The starting design is a 121-residue nanobody (VHH) modelled against limonene-1,2-epoxide hydrolase from Acetobacteraceae. All structures and binding outcomes here are computed predictions, and none comes from an experiment.

Target sequence: MSDAGETVRQFVASFEQRDADLLGTSFDDAIVFSNHGAPEVRGKENVVQVWKRVFETFAQVRFETIHQAVNGAIVLAEQIHHLALPGRESAPIPNMATYEVRNGRIVLWHDYSDGQSARAALNATKPLAASQS

Starting design: QVQLQESGGGLVQPGGSLRLSCAASGRIDEIDDTSWFRQAPGKEREFVAVAFFDDGKVFYADSVQGRFTVSRDDAKNTVYLQMNSLKPEDTAVYYCAINPEKSFFFAPPYWGQGTQVTVSS

Backbone model:
């Protein structure tokens, strides 16, 4: 039996390092990624570039798994994405994700989150305490 | 397809000002966000600012806070970066990035080709 659930747990835990090349080590070369409402992104290098921009934009990124269910190669996960813009506290953004894992690599990844709610959560954050430079 | 063109770069003395423009060929009022990044020679690309168009909020990197201002002109389909009190360390190629989807950073952005800003005495 494939360790699809463990593969996804390790992948999700790696986001806190904010290293898009590290994320890429979990991808099949022909991975398909999509977020709800957006065109599919095909190919490992293209998906890595999407997440590189995300990590360049946010000072903190942490994915918290709330629930995870596995059926063979398919993994479903309820998550909170904790994102922080520079100089601000993190915002909790709910997310649902589906994954298909083959040979220890993610071949399909679909995220479902509400962009308007995510922006509202980020706008509601407090600034971090000012630091002396 | 949205195409972006930055302009307004150039050579300026420390303490000077420049205004960069990012002109979009597509409809700017249909996008979630516009970002500015910069890359100095031999350095990694660095976040400068992100503007959310639904409520006009803009967030800045600490290094430019209080000196740079993002604005937009929907009629001209253009986003601006006003850079004041420029320092030699602001020297870089500046890029705008626009996400044309309502997917909150999770789709491939469109990138401009960049405009050079050089701050030197």

Numbering is sequential along each chain and follows no antibody scheme. The binder's CDR3 loop sets F104 against target A118, R119 and L122, F105 against R53, T57 and F58, and F106 against N35, W51 and V54. In CDR2, binder F52 and F59 both meet target L85. Binder D32 and D54 form salt bridges with target R119, and binder D33 with target R53. The framework also takes part, through binder F37, R45 and F47.

## Round 1: I31D

Compared with the starting design, the binder carrying I31D shows a large predicted loss of affinity. Binder I31, in CDR1, has no stable target contact, yet the variant cannot be placed with confidence. The contacts do not explain this, though isoleucine may support the loop's shape.

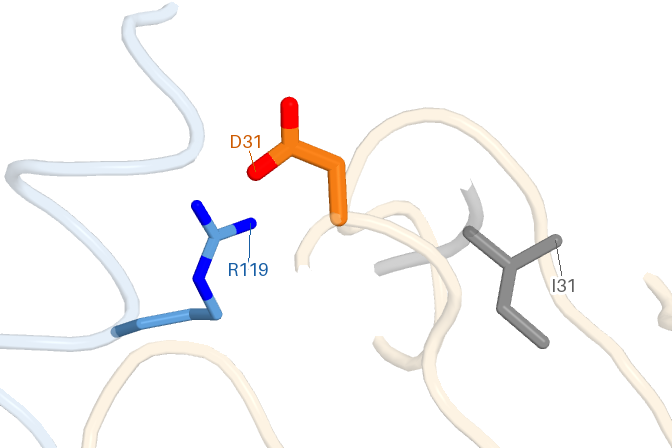
I31D, overlaid on the earlier pose near target R119, with the old side chain gray, the new one orange and target residues blue. Here and below, any dashes link polar atoms that lie close in one sampled model; the discussion ignores those that don't recur across predictions.

## Round 2: F52L

In silico, F52L should raise affinity, and this variant becomes the current lead. The CDR2 phenylalanine lies against target L85, R119 and L122, whereas leucine keeps only L122. Binder D33 moves its salt bridge from target R53 to R119, binder D54 loses its own to R119, and binder K57 nears the like-charged target R88. The smaller side chain may let the surroundings of R119 settle more favorably.

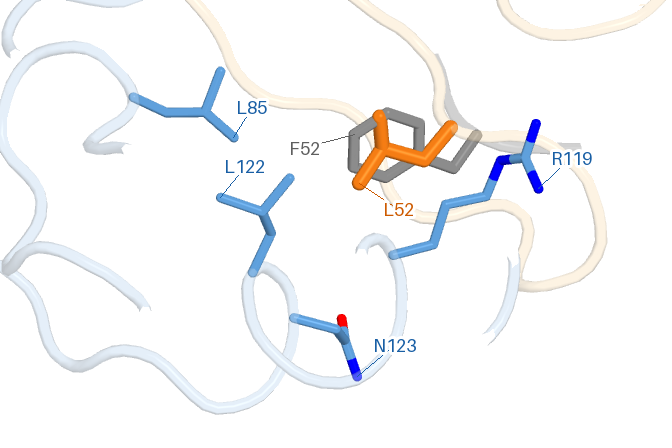
F52L with target L85, R119, L122 and N123.

## Round 3: D55G

Following D55G, the binder is predicted to bind more tightly, and the current lead becomes F52L+D55G. This CDR2 position only grazes target N123 before and after the swap, so contacts do not account for the gain. Glycine may ease the turn of the loop.

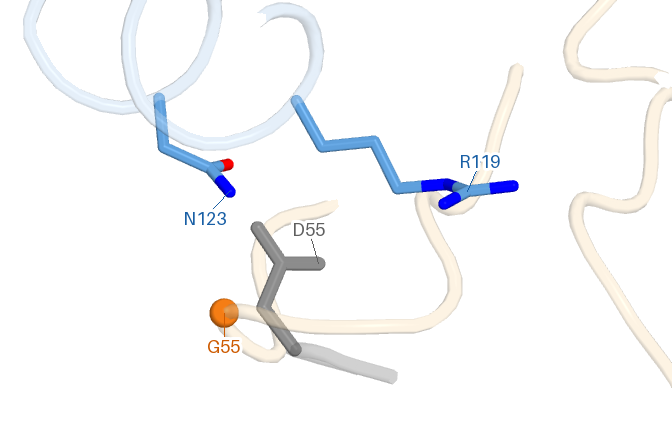
D55G with target R119 and N123.

## Round 4: F105A

Should the binder carry F105A, its affinity is expected to fall sharply. The CDR3 ring rests on target R53 and F58, while alanine merely brushes target N35. Binder N99 also loses its hydrogen bond to R53. A methyl group probably cannot replace the ring's nonpolar surface, and the swap is dropped.

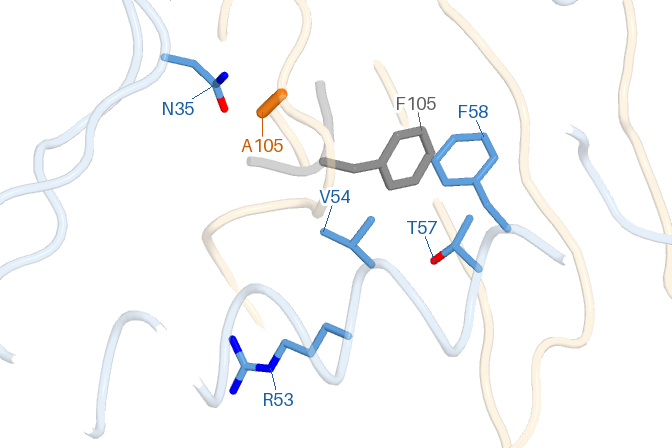
F105A with target N35, R53, V54, T57 and F58.

## Round 5: D54S

With D54S in place, the target is predicted to be engaged about as well as by the current lead, which is retained. Binder D54, in CDR2, only skims target Q116, and serine has no lasting partner. Binder L52 gains contacts with target R119 and N123, without evident benefit. The charge appears dispensable here.

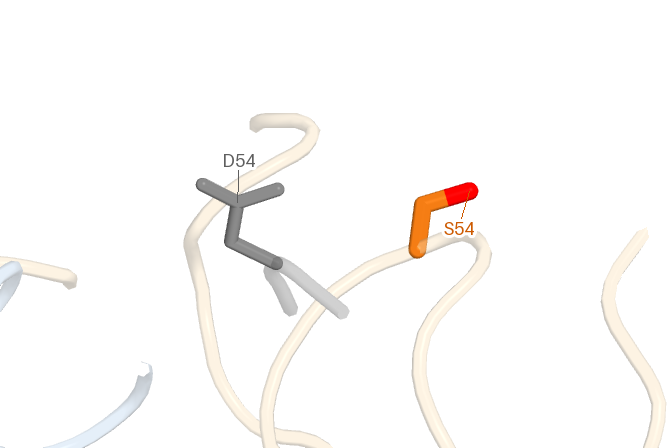
D54S, with the old binder overlaid on the new pose and no target residue near enough to draw.

## Round 6: F59L

Relative to the current lead, the F59L binder shows a large computed loss of affinity and is set aside. Binder F59, in CDR2, lies against target L85 and R88; with leucine, no reliable pose emerges. A branched side chain may fit poorly where the flat ring sits, despite being hydrophobic.

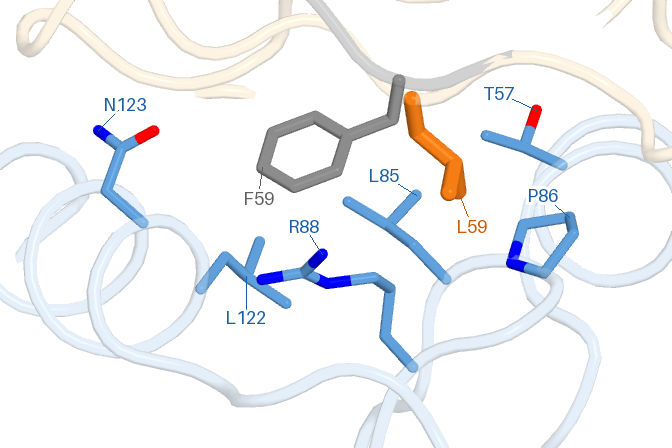
F59L, overlaid on the earlier pose, with target L85, P86, R88 and neighbors.

## Round 7: P108F

In silico, P108F should lower affinity substantially, so proline stays. This CDR3 proline nestles against target V41 and V50, whereas phenylalanine makes only glancing contact with target R53 and T57. The binder shifts, and its F47 leaves target T57. Added bulk or lost backbone rigidity could be responsible.

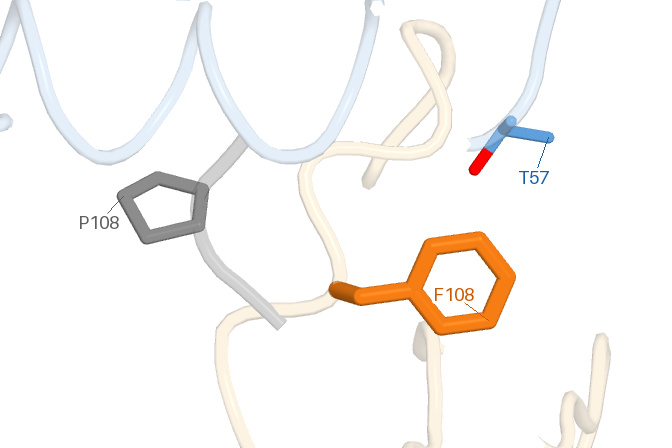
P108F near target T57, with the old binder overlaid on the new pose.

## Round 8: D32H

Following D32H, the binder is expected to bind about as tightly as the current lead, which stands. The CDR1 salt bridge to target R119 disappears, and histidine finds no steady contact. That bridge may be redundant, since binder D33 also pairs with R119 in the current lead.

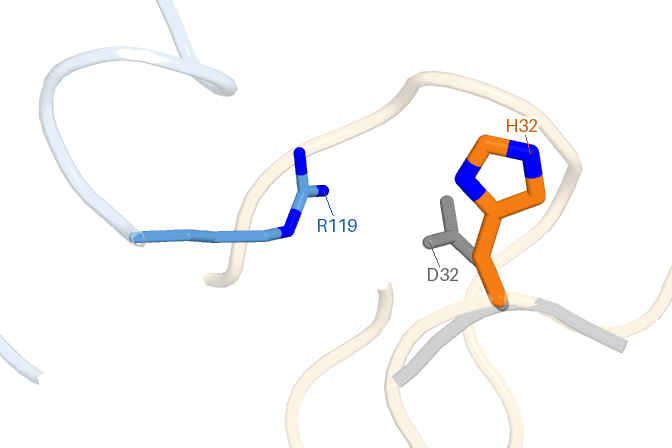
D32H with target R119.

## Round 9: L52I

Should the binder carry L52I, its affinity is predicted to fall, so leucine is kept. Isoleucine retains target L122 and adds R119, while binder F53 loses its contact with R119. Both phenylalanine and isoleucine at binder position 52 touch this arginine and fare worse than leucine, suggesting that side-chain shape matters more than added contact.

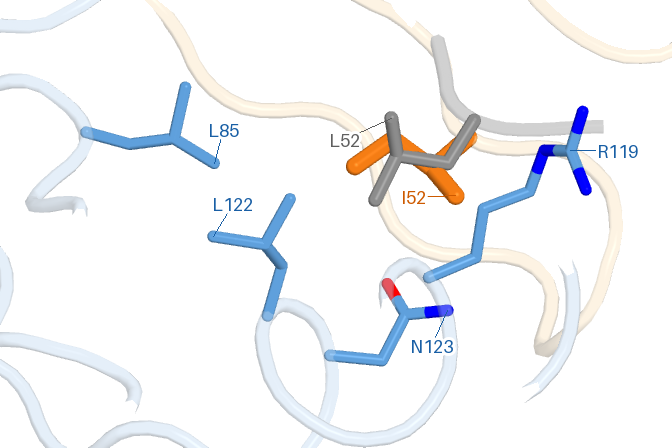
L52I with target L85, R119, L122 and N123.

## Round 10: F105K

With F105K in place, modelled engagement is far worse than for the current lead, and the swap is discarded. Lysine leaves target R53 and F58 to lie against W51, hydrogen-bond to H81 and form a salt bridge with D111. Binder F106 loses target V54. The new polar bonds apparently cannot repay the lost ring contacts and the likely cost of burying a charge.

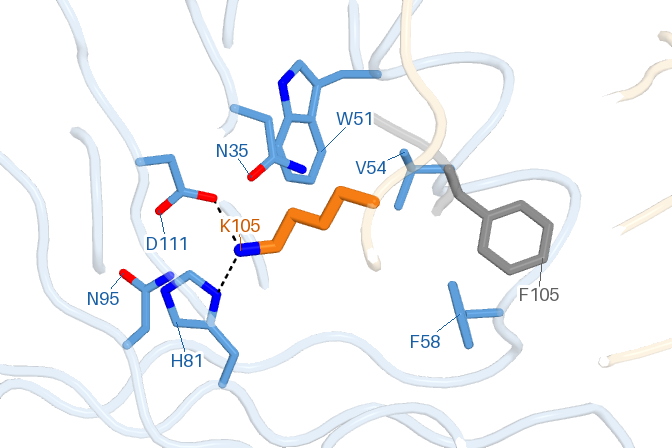
F105K with target W51, F58, H81, D111 and neighbors.

## Round 11: A107L

Against the current lead, the A107L binder shows a steep predicted drop in affinity and is not kept. The CDR3 alanine lightly touches target V50, while leucine reaches target F33 and N35. Binder F53 and F104 both lose target R119, and binder N99 loses target R53. The larger side chain seems to be accommodated at the expense of these contacts.

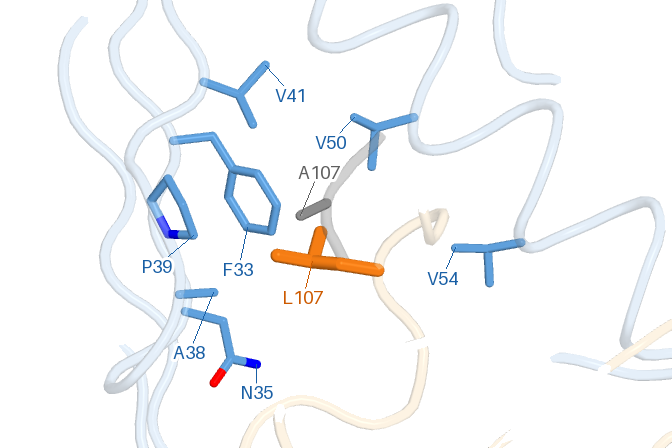
A107L with target F33, N35, V50 and neighbors.

## Round 12: F105Q

In silico, F105Q should lower affinity, leaving the current lead in place. Glutamine gives up target R53 and F58, instead hydrogen-bonding to target N35 and touching A38. The pose moves, bringing binder R45 near the like-charged target R53. Again, a polar bond seems a poor substitute for the ring's contacts.

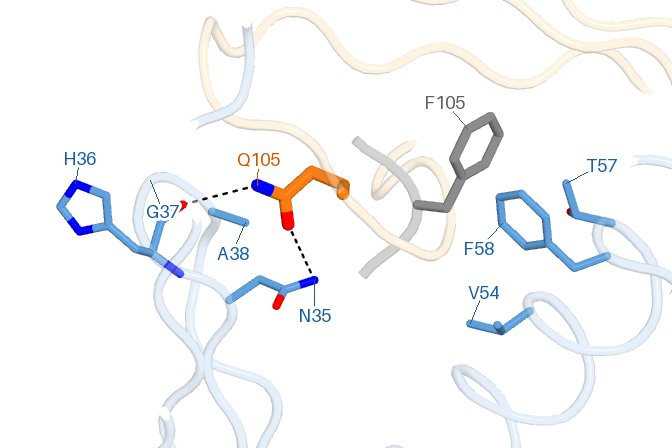
F105Q with target N35, A38, F58 and neighbors.

## Round 13: F59S

Following F59S, the binder is predicted to hold the target about as tightly as the current lead, and the swap is not adopted. Serine exchanges the ring's contacts with target L85 and R88 for contact with target P86, including a hydrogen bond to its backbone. This may offset the lost packing, an option that leucine's side chain lacks.

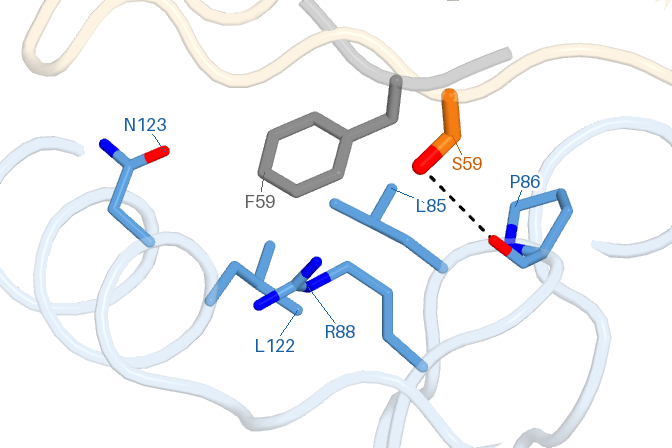
F59S with target L85, P86, R88, L122 and N123.

## Round 14: F105Y

Should the binder carry F105Y, its computed affinity falls steeply, so phenylalanine remains. Tyrosine leaves target R53 and F58 for W51, H81 and L83, hydrogen-bonding to H81. The pose changes, and binder F104 loses target R119 and L122. Even an added hydroxyl appears enough to redirect the ring.

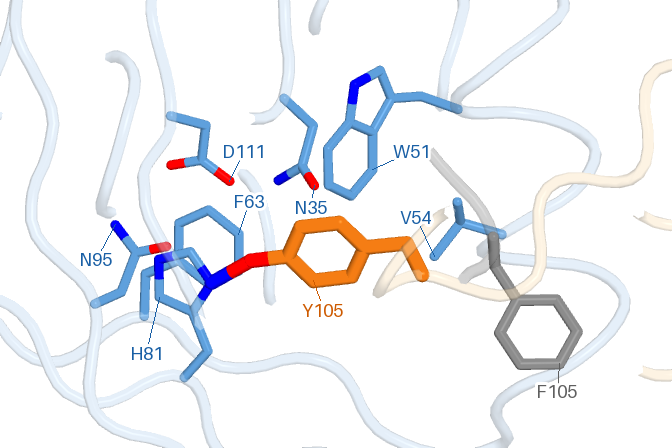
F105Y with target W51, H81, D111 and neighbors.

## Round 15: G55Y

With G55Y in place, the target is predicted to be engaged less well than by the current lead, which keeps its glycine. Where glycine scarcely reaches target N123, tyrosine covers R119, A120 and N123. However, binder L52 loses target L122 and binder F53 loses target R119, suggesting that the ring displaces its CDR2 neighbors.

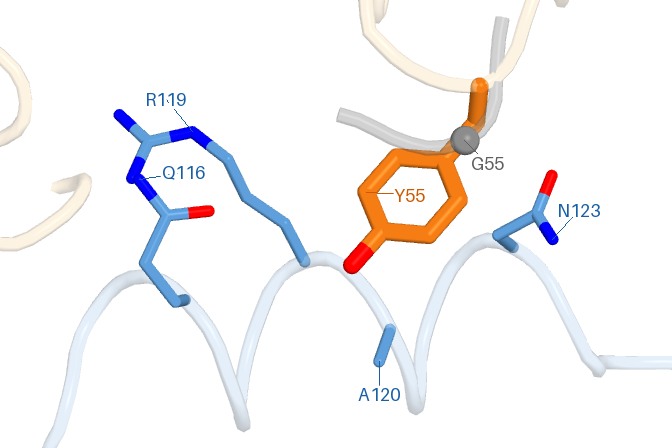
G55Y with target Q116, R119, A120 and N123.

## Round 16: N99E

Compared with the current lead, the N99E binder shows essentially no change in predicted affinity and is not carried forward. This CDR3 residue's hydrogen bond to target R53 becomes a salt bridge. The added attraction may be balanced by the cost of stripping water from the charge.

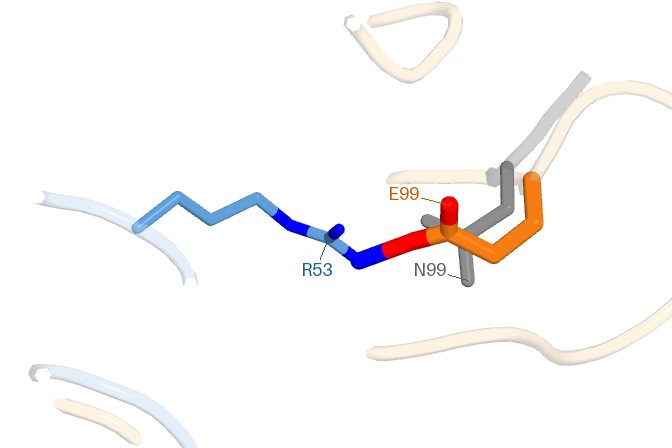
N99E with target R53.

## Final design and interface preferences

The best design is F52L+D55G. It is predicted to bind far better than the starting design, with a confidently modelled interface.

Final design: QVQLQESGGGLVQPGGSLRLSCAASGRIDEIDDTSWFRQAPGKEREFVAVALFDGGKVFYADSVQGRFTVSRDDAKNTVYLQMNSLKPEDTAVYYCAINPEKSFFFAPPYWGQGTQVTVSS

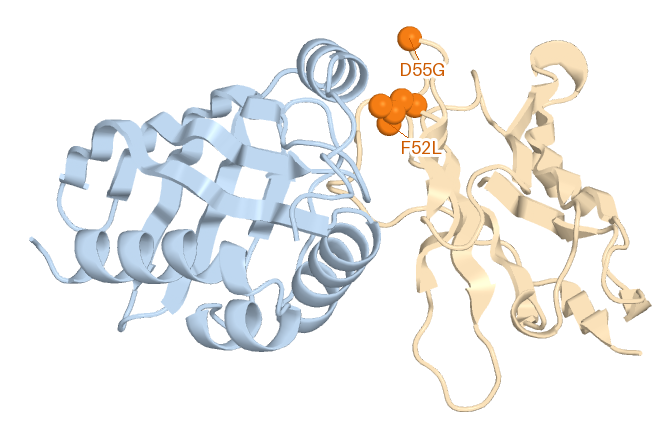
The final complex, with the target pale blue, the binder pale orange and the changed positions, F52L+D55G, as orange spheres.

The predictions favor a nonpolar CDR3 surface: binder F104 on target A118, R119 and L122, binder F105 on target R53 and F58, and binder F106 on target F33, N35, W51 and V54. Of these, only F105 is varied, and it outperforms alanine, lysine, glutamine and tyrosine. Beside it, small A107 and rigid P108 are preferred to the bulkier residues tried.

In CDR2, the predictions favor leucine at 52 and glycine at 55, while 59 accepts phenylalanine or serine but not leucine. Target R53 and R119 have polar partners, with some latitude at binder positions 32 and 99. The changes to avoid are aspartate at binder 31, replacement of F105, and added bulk at 55, 107 or 108, where new contacts come at the cost of existing ones.